Student: How can a binder grip a surface where charged and polar side chains lie among small hydrophobic patches, spread over helices and strands? That is the problem at this site on a bacterial antibiotic biosynthesis monooxygenase.

The target sequence is: MVIVVFGTKMRADADLEDYARHSQRMRELVQQIPGFISIKGFVGEDGEEISIARFDSESAVKAWRSHPEHLLTQRRAREIFYASYWVQVCHTVRDYEWGLDTGRVNRFAASRDSG

The starting nanobody is: QVQLVESGGGLVQAGDSLRLSCAASGRTSILYAMAWFRQAPGKEREFVAAINLDGGSTYYADSVRGRFTISKDNAKNTVNLRMNSLKSEDTAIYYCAASAVDFPRYLRNEKVYLYWGQGTQVTVSS

In silico complex, binder last:
């Protein structure tokens, strides 16, 4: 599994309605990428916004990164929406969860078997 | 293309409870949040409540906090607004709205909601 962590800070003058339209289009497109798993966004108390996107493979991430409309939206976002951003692209090395009622549950088994 | 259909509006007396439902259909997998807004005659539309569809976090306008509860039913693609202790000032058209933007700071702002229902009338008499 490949994880993309994307951190942003919005410009104070960003047009929120226009940002919402771009966000909606990007979510429509990314869900059509074979191997896309999920994306979730967070905002910190200092206004930094972080997205965590999960893909099953590097080729899925490459397909998304090279998508023509995604490339155009990224360029526009640098011009009018973002004050700053950063990106980390990571491989999953361990994946489990712990719950009070369930204990530890290992989630790495499927990727381990495919090598 | 997301369609939202509200139901459950009607005429009630002050102090009564009412439950509104919003059914989402079409390309609902892109949605991260749903909300209720309301518009009383002669007033601007105002935020009532929102819910994050992924974590279930909820947000309320101060005027309804403690009286209204927003909840989701993932199996039916519906969001509900349970309204308790209704007051005459709650009289309004209630609109369901949905957004693909999942950033809590923006969920009270109607500009991030690109999908809207037609509204359902709630009338609270004394």
């Amino acid at each position: 599994m490949v994880i993309v962590v994307f951190g942003t800070k919005m410009r104070a003058d960003a047009d929120l309605e226009d940002y919402a339209r771009h966000s909606q289009r990007m979510r429509e497109l990314v869900q059509q990428i074979p191997g896309f798993i999920s994306i979730k966004g967070f905002v910190g108390e200092d206004g930094e916004e972080i997205s965590i996107a999960r893909f099953d493979s590097e080729s899925a991430v490459k397909a998304w990164r090279s998508h023509p409309e995604h490339l155009l939206t990224q360029r526009r976002a640098r011009e009018i929406f973002y004050a700053s951003y950063w990106v980390q692209v990571c491989h999953t090395v361990r994946d489990y969860e712990w719950g009070l009622d369930t204990g530890r549950v290992n989630r790495f088994a499927a990727s381990r078997d495919s090598g | 293309q997301v369609q939202l259909v509200e139901s459950g509006g009607g005429l009630v007396q002050a102090g009564d409870s009412l439950r509104l439902s919003c059914a989402a259909s079409g390309r609902t997998s892109i949605l991260y949040a749903m909300a209720w807004f309301r518009q009383a005659p002669g007033k601007e539309r105002e935020f009532v409540a929102a819910i994050n569809l992924d974590g279930g976090s909820t947000y309320y306008a101060d005027s309804v906090r403690g009286r209204f509860t927003i909840s989701k039913d993932n199996a039916k693609n519906t969001v509900n607004l349970r309204m308790n202790s209704l007051k005459s000032e709650d009289t309004a058209i209630y609109y369901c709205a949905a957004s693909a933007v999942d950033f809590p700071r923006y969920l009270r702002n109607e500009k991030v909601y690109l999908y809207w229902g037609q509204g359902t009338q709630v009338t609270v008499s004394s």

Tutor: It has to cover the hydrophobic patches while giving partners to any polar groups it buries. All structures and outcomes here are computed rather than measured. Numbering runs sequentially along each chain and follows no antibody scheme. Each step mutates the running best, which is initially the starting nanobody.

Student: How would you characterise the effect of Y32E, in CDR1, on binding?

Tutor: It is predicted to be very unfavourable. The binder's Tyr32 lies against the target's Arg27 and hydrogen-bonds both to it and to the backbone of Ile39. With glutamate, no reliable binding arrangement emerges. A negative charge might seem to suit arginine, but it probably cannot replace the ring's surface and reach.

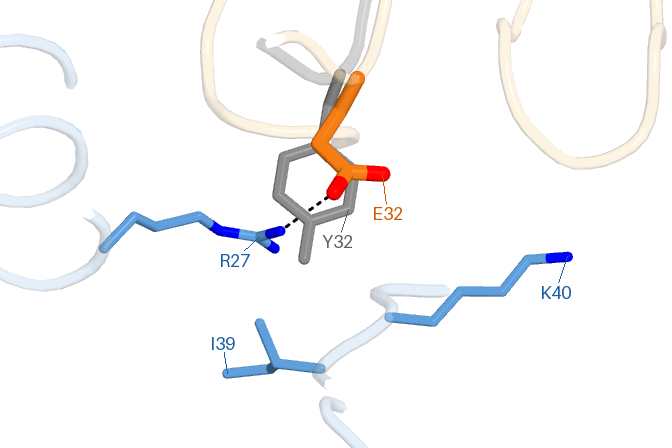
Y32E is shown with the old side chain in gray, the new one in orange, and the target's Arg27, Ile39 and Lys40 in blue. Only one of the repeated predictions is pictured each time, with dashes for its possible hydrogen bonds; the text follows the consensus of the predictions, so the two can differ.

Student: Would S99T, in CDR3, leave the nanobody binding any differently?

Tutor: No, predicted binding is essentially the same, so serine stays. Neither residue keeps steady contact with the target. Elsewhere, the binder's Asp102 gains a salt bridge to the target's Arg27 and its Val112 meets the target's Leu16, while its Tyr32 loses its contacts. These shifts may cancel out.

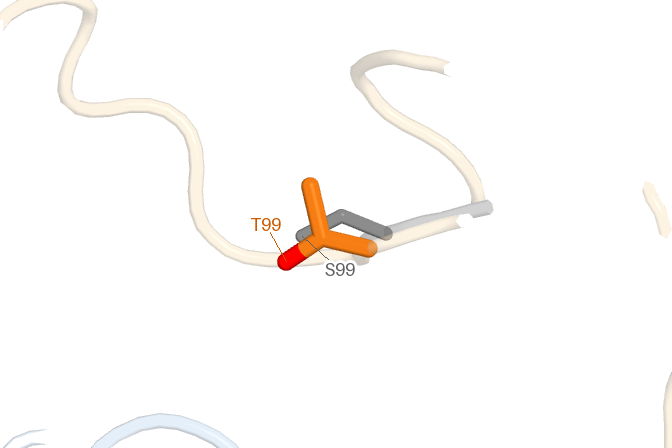
S99T is shown with no target residue near enough to draw.

Student: Following S29L, in CDR1, how does the binder compare with the running best?

Tutor: It is predicted to bind worse. Ser29 only grazes the target's Gln31, and the leucine variant cannot be placed with confidence. So faint a contact does not explain the loss, though a bulky hydrophobic group may fit poorly here.

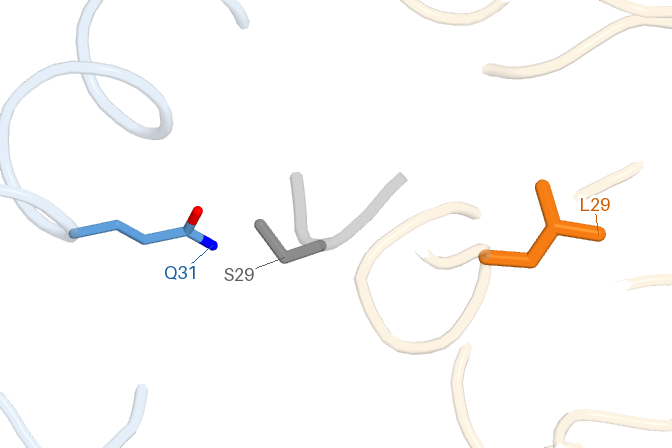
S29L is laid onto the earlier design's pose beside the target's Gln31.

Student: Is the nanobody a worse binder after L114F, in CDR3?

Tutor: Yes, it is expected to bind worse. Leu114 nestles against the target's helical residues Ala20, Arg21 and Gln24. With phenylalanine the docking becomes uncertain, perhaps because a broad, rigid ring fits this spot less well than a branched aliphatic group.

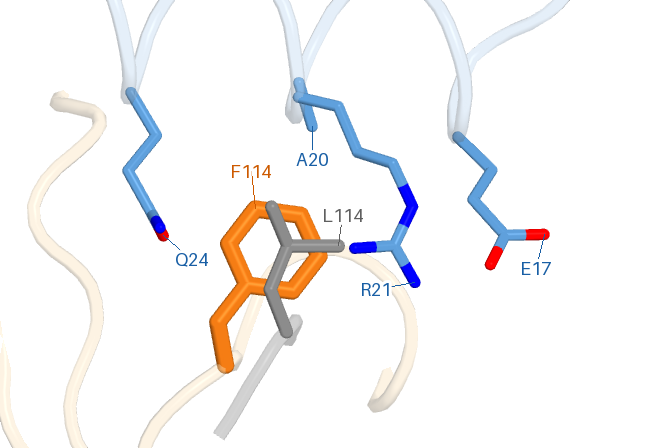
L114F is shown with the target's Glu17, Ala20, Arg21 and Gln24.

Student: Judge the Y106F variant, also in CDR3: does binding drop?

Tutor: Yes, predicted binding drops. Tyr106 rests on the target's Leu16 and hydrogen-bonds to its Glu49. The variant has no dependable pose, but since phenylalanine lacks only the hydroxyl, that hydrogen bond probably matters.

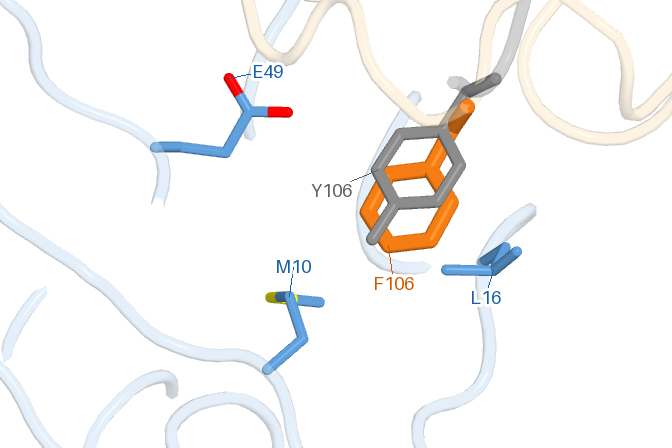
Y106F is shown with the target's Met10, Leu16 and Glu49.

Student: What is the effect of R105Y, next door?

Tutor: It is neutral in the prediction, and arginine stays. Arg105 just brushes the target's Val43, Gly47 and Glu49, whereas tyrosine settles onto Val43. The binder's Ile30 also gains contact with the target's Gln24, but its Ala100 loses a backbone hydrogen bond to the target's Arg27, which may offset the extra packing.

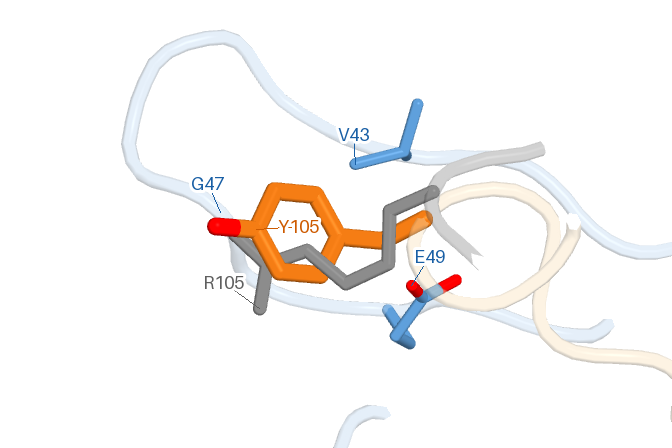
R105Y is shown with the target's Val43, Gly47 and Glu49.

Student: Would L114Y make any difference to binding?

Tutor: Yes, it is predicted to bind far more weakly. Leucine's fit against the target's Ala20, Arg21 and Gln24 gives way to a poorly defined complex. Both aromatic replacements fare badly, which suggests a shape mismatch, and tyrosine may add the cost of burying a hydroxyl.

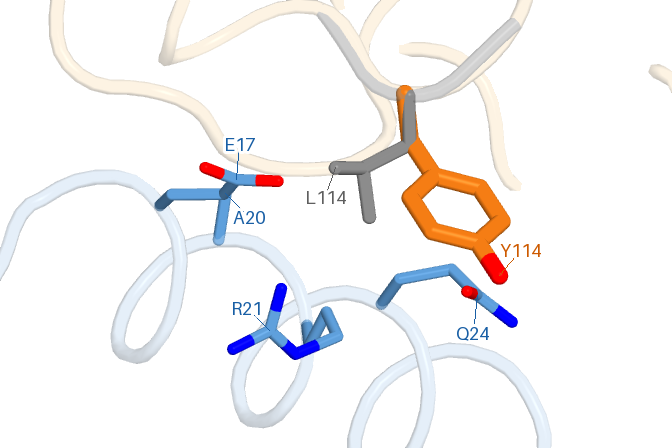
L114Y is laid onto the earlier design's pose beside the target's Glu17, Ala20, Arg21 and Gln24.

Student: After Y115R, in CDR3, how does the binder compare?

Tutor: Its modelled binding is worse than that of the running best. Tyr115 both leans on the target's Gln24 and hydrogen-bonds to it, while the arginine variant finds no convincing placement. Arginine can donate hydrogen bonds too, but its flexible, charged chain presumably lacks the ring's fit.

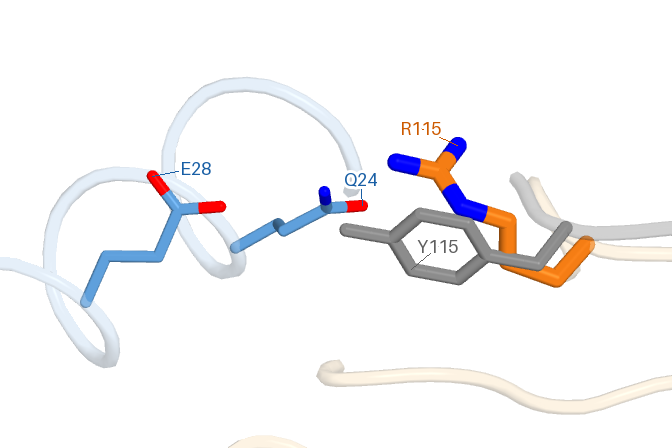
Y115R is shown with the target's Gln24 and Glu28.

Student: Is it a worse binder after P104A, in the middle of CDR3?

Tutor: No, it is predicted to bind far better, and this becomes the running best. Pro104 presses on the target's Val43, which alanine hardly reaches. However, the binder's Arg105 now lies against the target's Val43 and Glu49, and its Ile30 against Gln24, although its Asp54 stops packing against the target's Lys40. Proline restricts the backbone, so removing it may let the loop settle more closely on the strands.

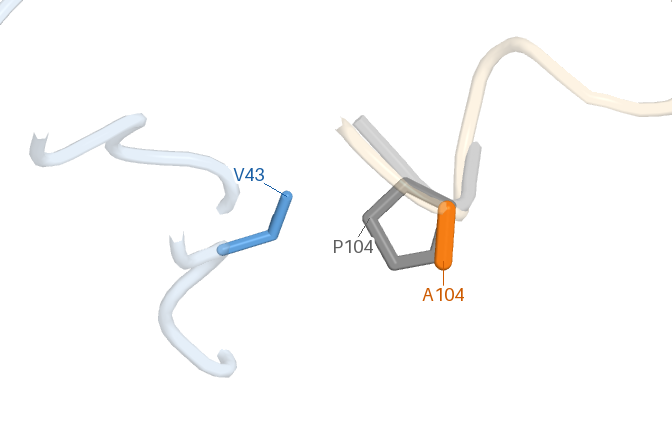
P104A is shown with the target's Val43.

Student: With Ala104 carried forward, judge A100G, in the same loop: does binding drop?

Tutor: Yes, computed binding drops steeply. Ala100 sits against the target's Gln24, while glycine only skims the target's Ser23 and Arg27. Losing the methyl group probably costs a snug contact and makes the loop floppier.

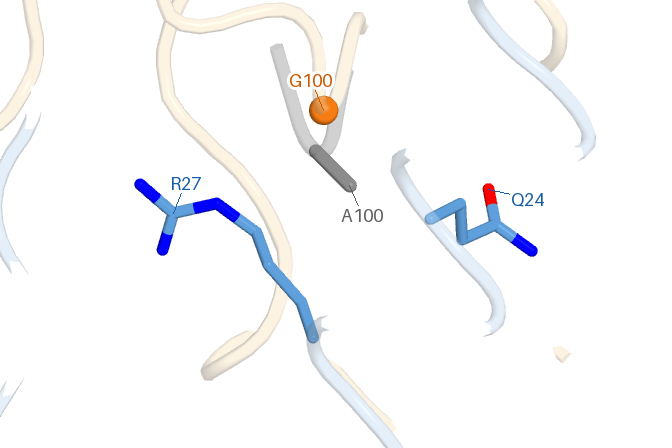
A100G is shown with the target's Gln24 and Arg27.

Student: How would you characterise F103L, also in CDR3?

Tutor: It is strongly unfavourable for predicted binding. Phe103 spreads across the target's strand residues Gly41, Phe42, Val43 and Glu49, and leucine yields no trustworthy pose. Glycine leaves the strand surface open to a flat ring, so hydrophobicity alone seems insufficient.

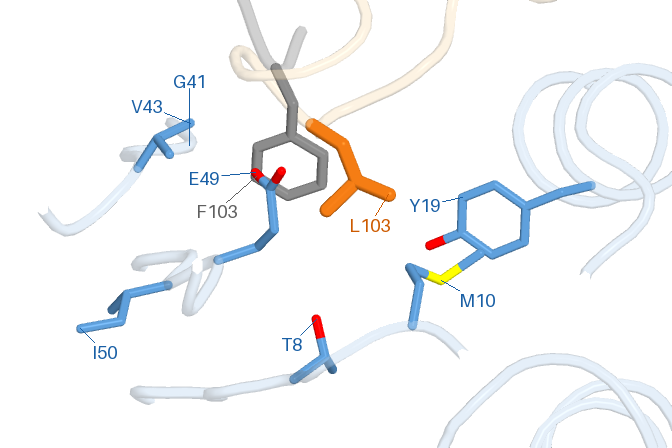
F103L is shown with target residues including Tyr19, Gly41, Val43 and Glu49.

Student: Would F103Y bind any differently from the running best?

Tutor: Yes, far more weakly, according to the prediction. Tyrosine keeps contact with the target's Glu49 but leaves Gly41, Phe42 and Val43 for Met10, Tyr19 and a hydrogen bond to Thr8. The binder's Ile30 and Arg105 also lose packing. Accommodating the hydroxyl appears to displace the ring, at a cost the new bond does not repay.

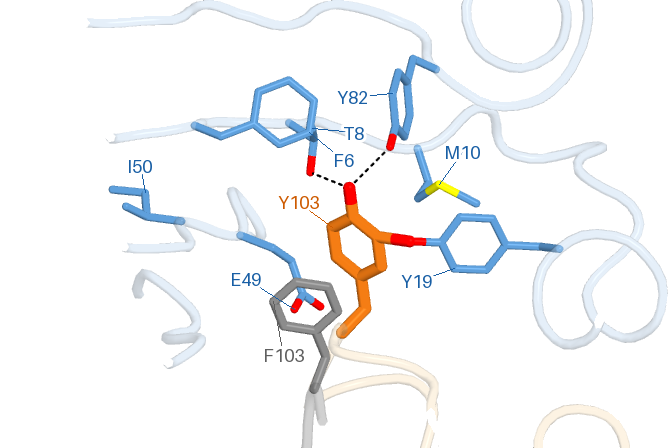
F103Y is shown with target residues including Thr8, Met10, Tyr19 and Glu49.

Student: Following S29G, back in CDR1, how does the binder compare?

Tutor: It is expected to bind worse. In the running best, Ser29 now hydrogen-bonds to the target's Gln31 through both backbone and side chain. Glycine keeps only the backbone bond. Taken with the leucine result, this suggests that a small polar side chain suits the position.

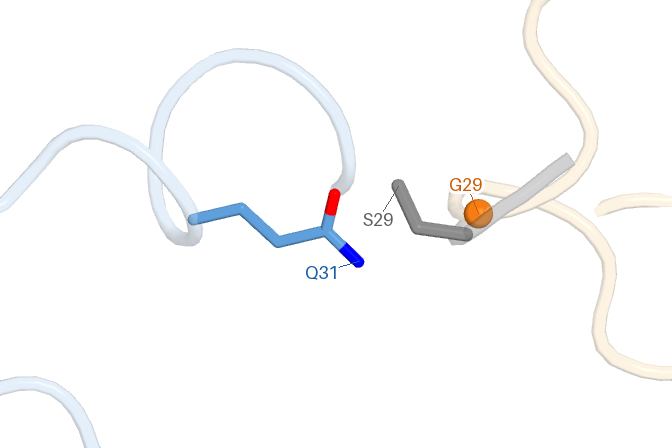
S29G is shown with the target's Gln31.

Student: Is the nanobody a worse binder after D102M, in CDR3?

Tutor: No, it is predicted to bind better, and the mutation joins P104A in the running best. Asp102 makes only glancing contact with the target's Lys40 and Gly41, whereas methionine lies against its Ile39, Gly41 and Ser51. A flexible, nonpolar chain probably covers this strand surface better than a short carboxylate that prefers water.

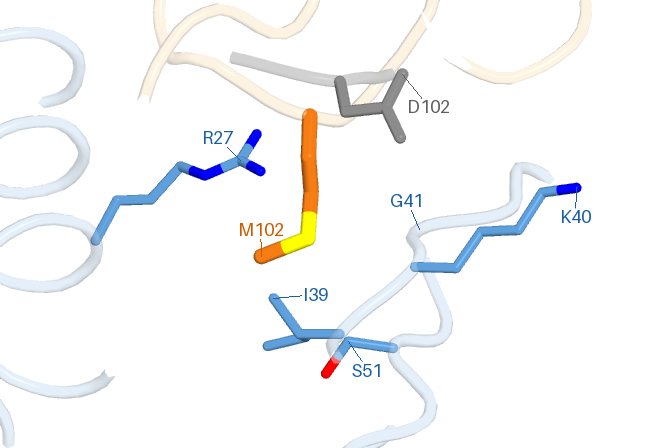
D102M is shown with target residues including Ile39, Lys40, Gly41 and Ser51.

Student: Judge F103N on that background: does binding drop?

Tutor: Yes, predicted binding falls sharply. Phe103 now covers the target's Ile50 as well as Gly41, Phe42, Val43 and Glu49. Asparagine retains only Val43 and Glu49, adding a hydrogen bond to the latter. The binder's Met102 also loses the target's Ser51, and its Arg105 loses packing and a salt bridge with Glu49, so the ring may support its neighbours.

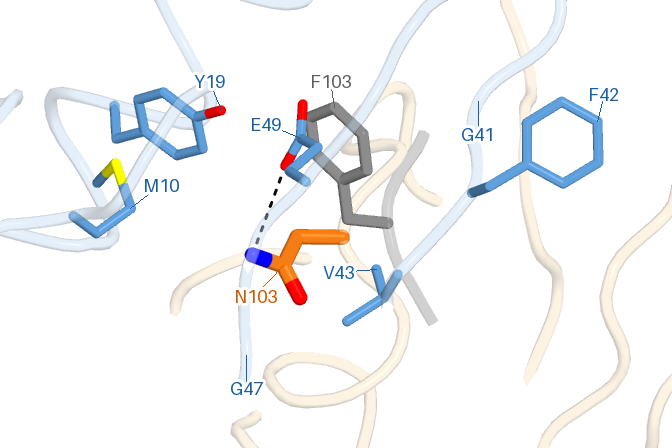
F103N is shown with target residues including Gly41, Phe42, Val43 and Glu49.

Student: What effect does F103P have?

Tutor: Modelled binding suffers greatly. Of the ring's partners on the target, proline keeps only Glu49, and the binder's Arg105 no longer packs against Val43 or Glu49. Proline is probably too compact to span the patch and may also distort the loop.

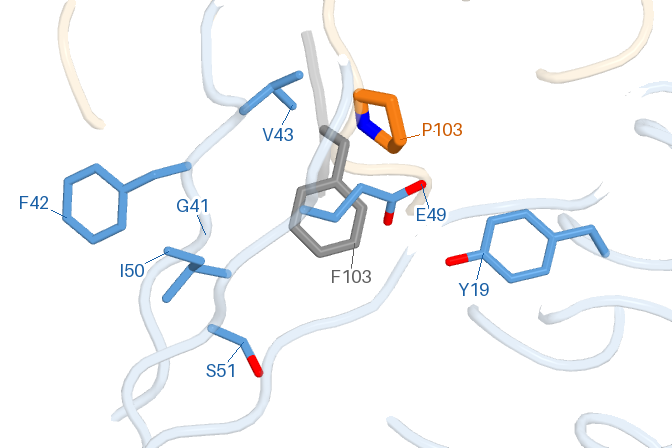
F103P is shown with target residues including Gly41, Phe42, Val43, Glu49 and Ile50.

Student: Which design comes out best overall?

Tutor: The one carrying P104A and D102M. It is predicted to bind far better than the starting nanobody, and its interface is modelled with confidence.

Its sequence is: QVQLVESGGGLVQAGDSLRLSCAASGRTSILYAMAWFRQAPGKEREFVAAINLDGGSTYYADSVRGRFTISKDNAKNTVNLRMNSLKSEDTAIYYCAASAVMFARYLRNEKVYLYWGQGTQVTVSS

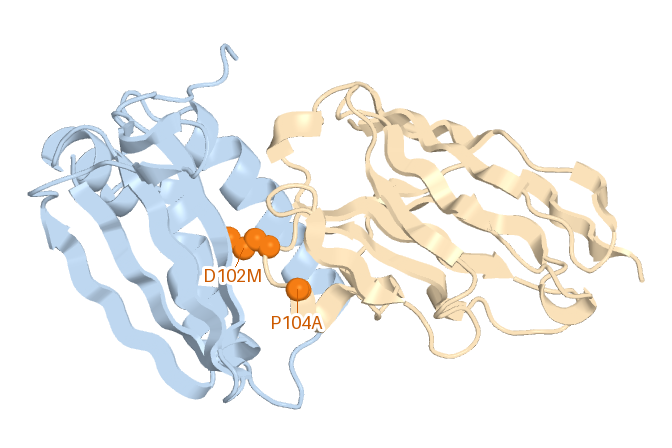
The final complex is shown with the target in pale blue, the binder in pale orange, and the side chains changed by P104A and D102M as orange spheres.

Student: So what does this target want from a binder?

Tutor: The predictions favor a CDR3 that fits closely over both strands and helix. On the strands, that means phenylalanine at binder position 103, flanked by a flexible nonpolar methionine at 102 and alanine in place of proline at 104. The target's Glu49 then takes a salt bridge from the binder's Arg105 and a hydrogen bond from its Tyr106.

Around the target's helical Gln24, they favor the binder's small Ala100, aliphatic Leu114 and hydrogen-bonding Tyr115. In CDR1, they favor a small polar Ser29 facing the target's Gln31.

They disfavor leucine, tyrosine, asparagine or proline at 103, aromatic rings at 114, arginine at 115, glycine at 29 or 100, leucine at 29, and loss of the hydroxyl at 106. Glutamate at 32 is also best avoided, though that evidence comes from the starting design, and Tyr32 is not among the final contacts. Above all, the predictions favor preserving close packing over trading it for a new hydrogen bond.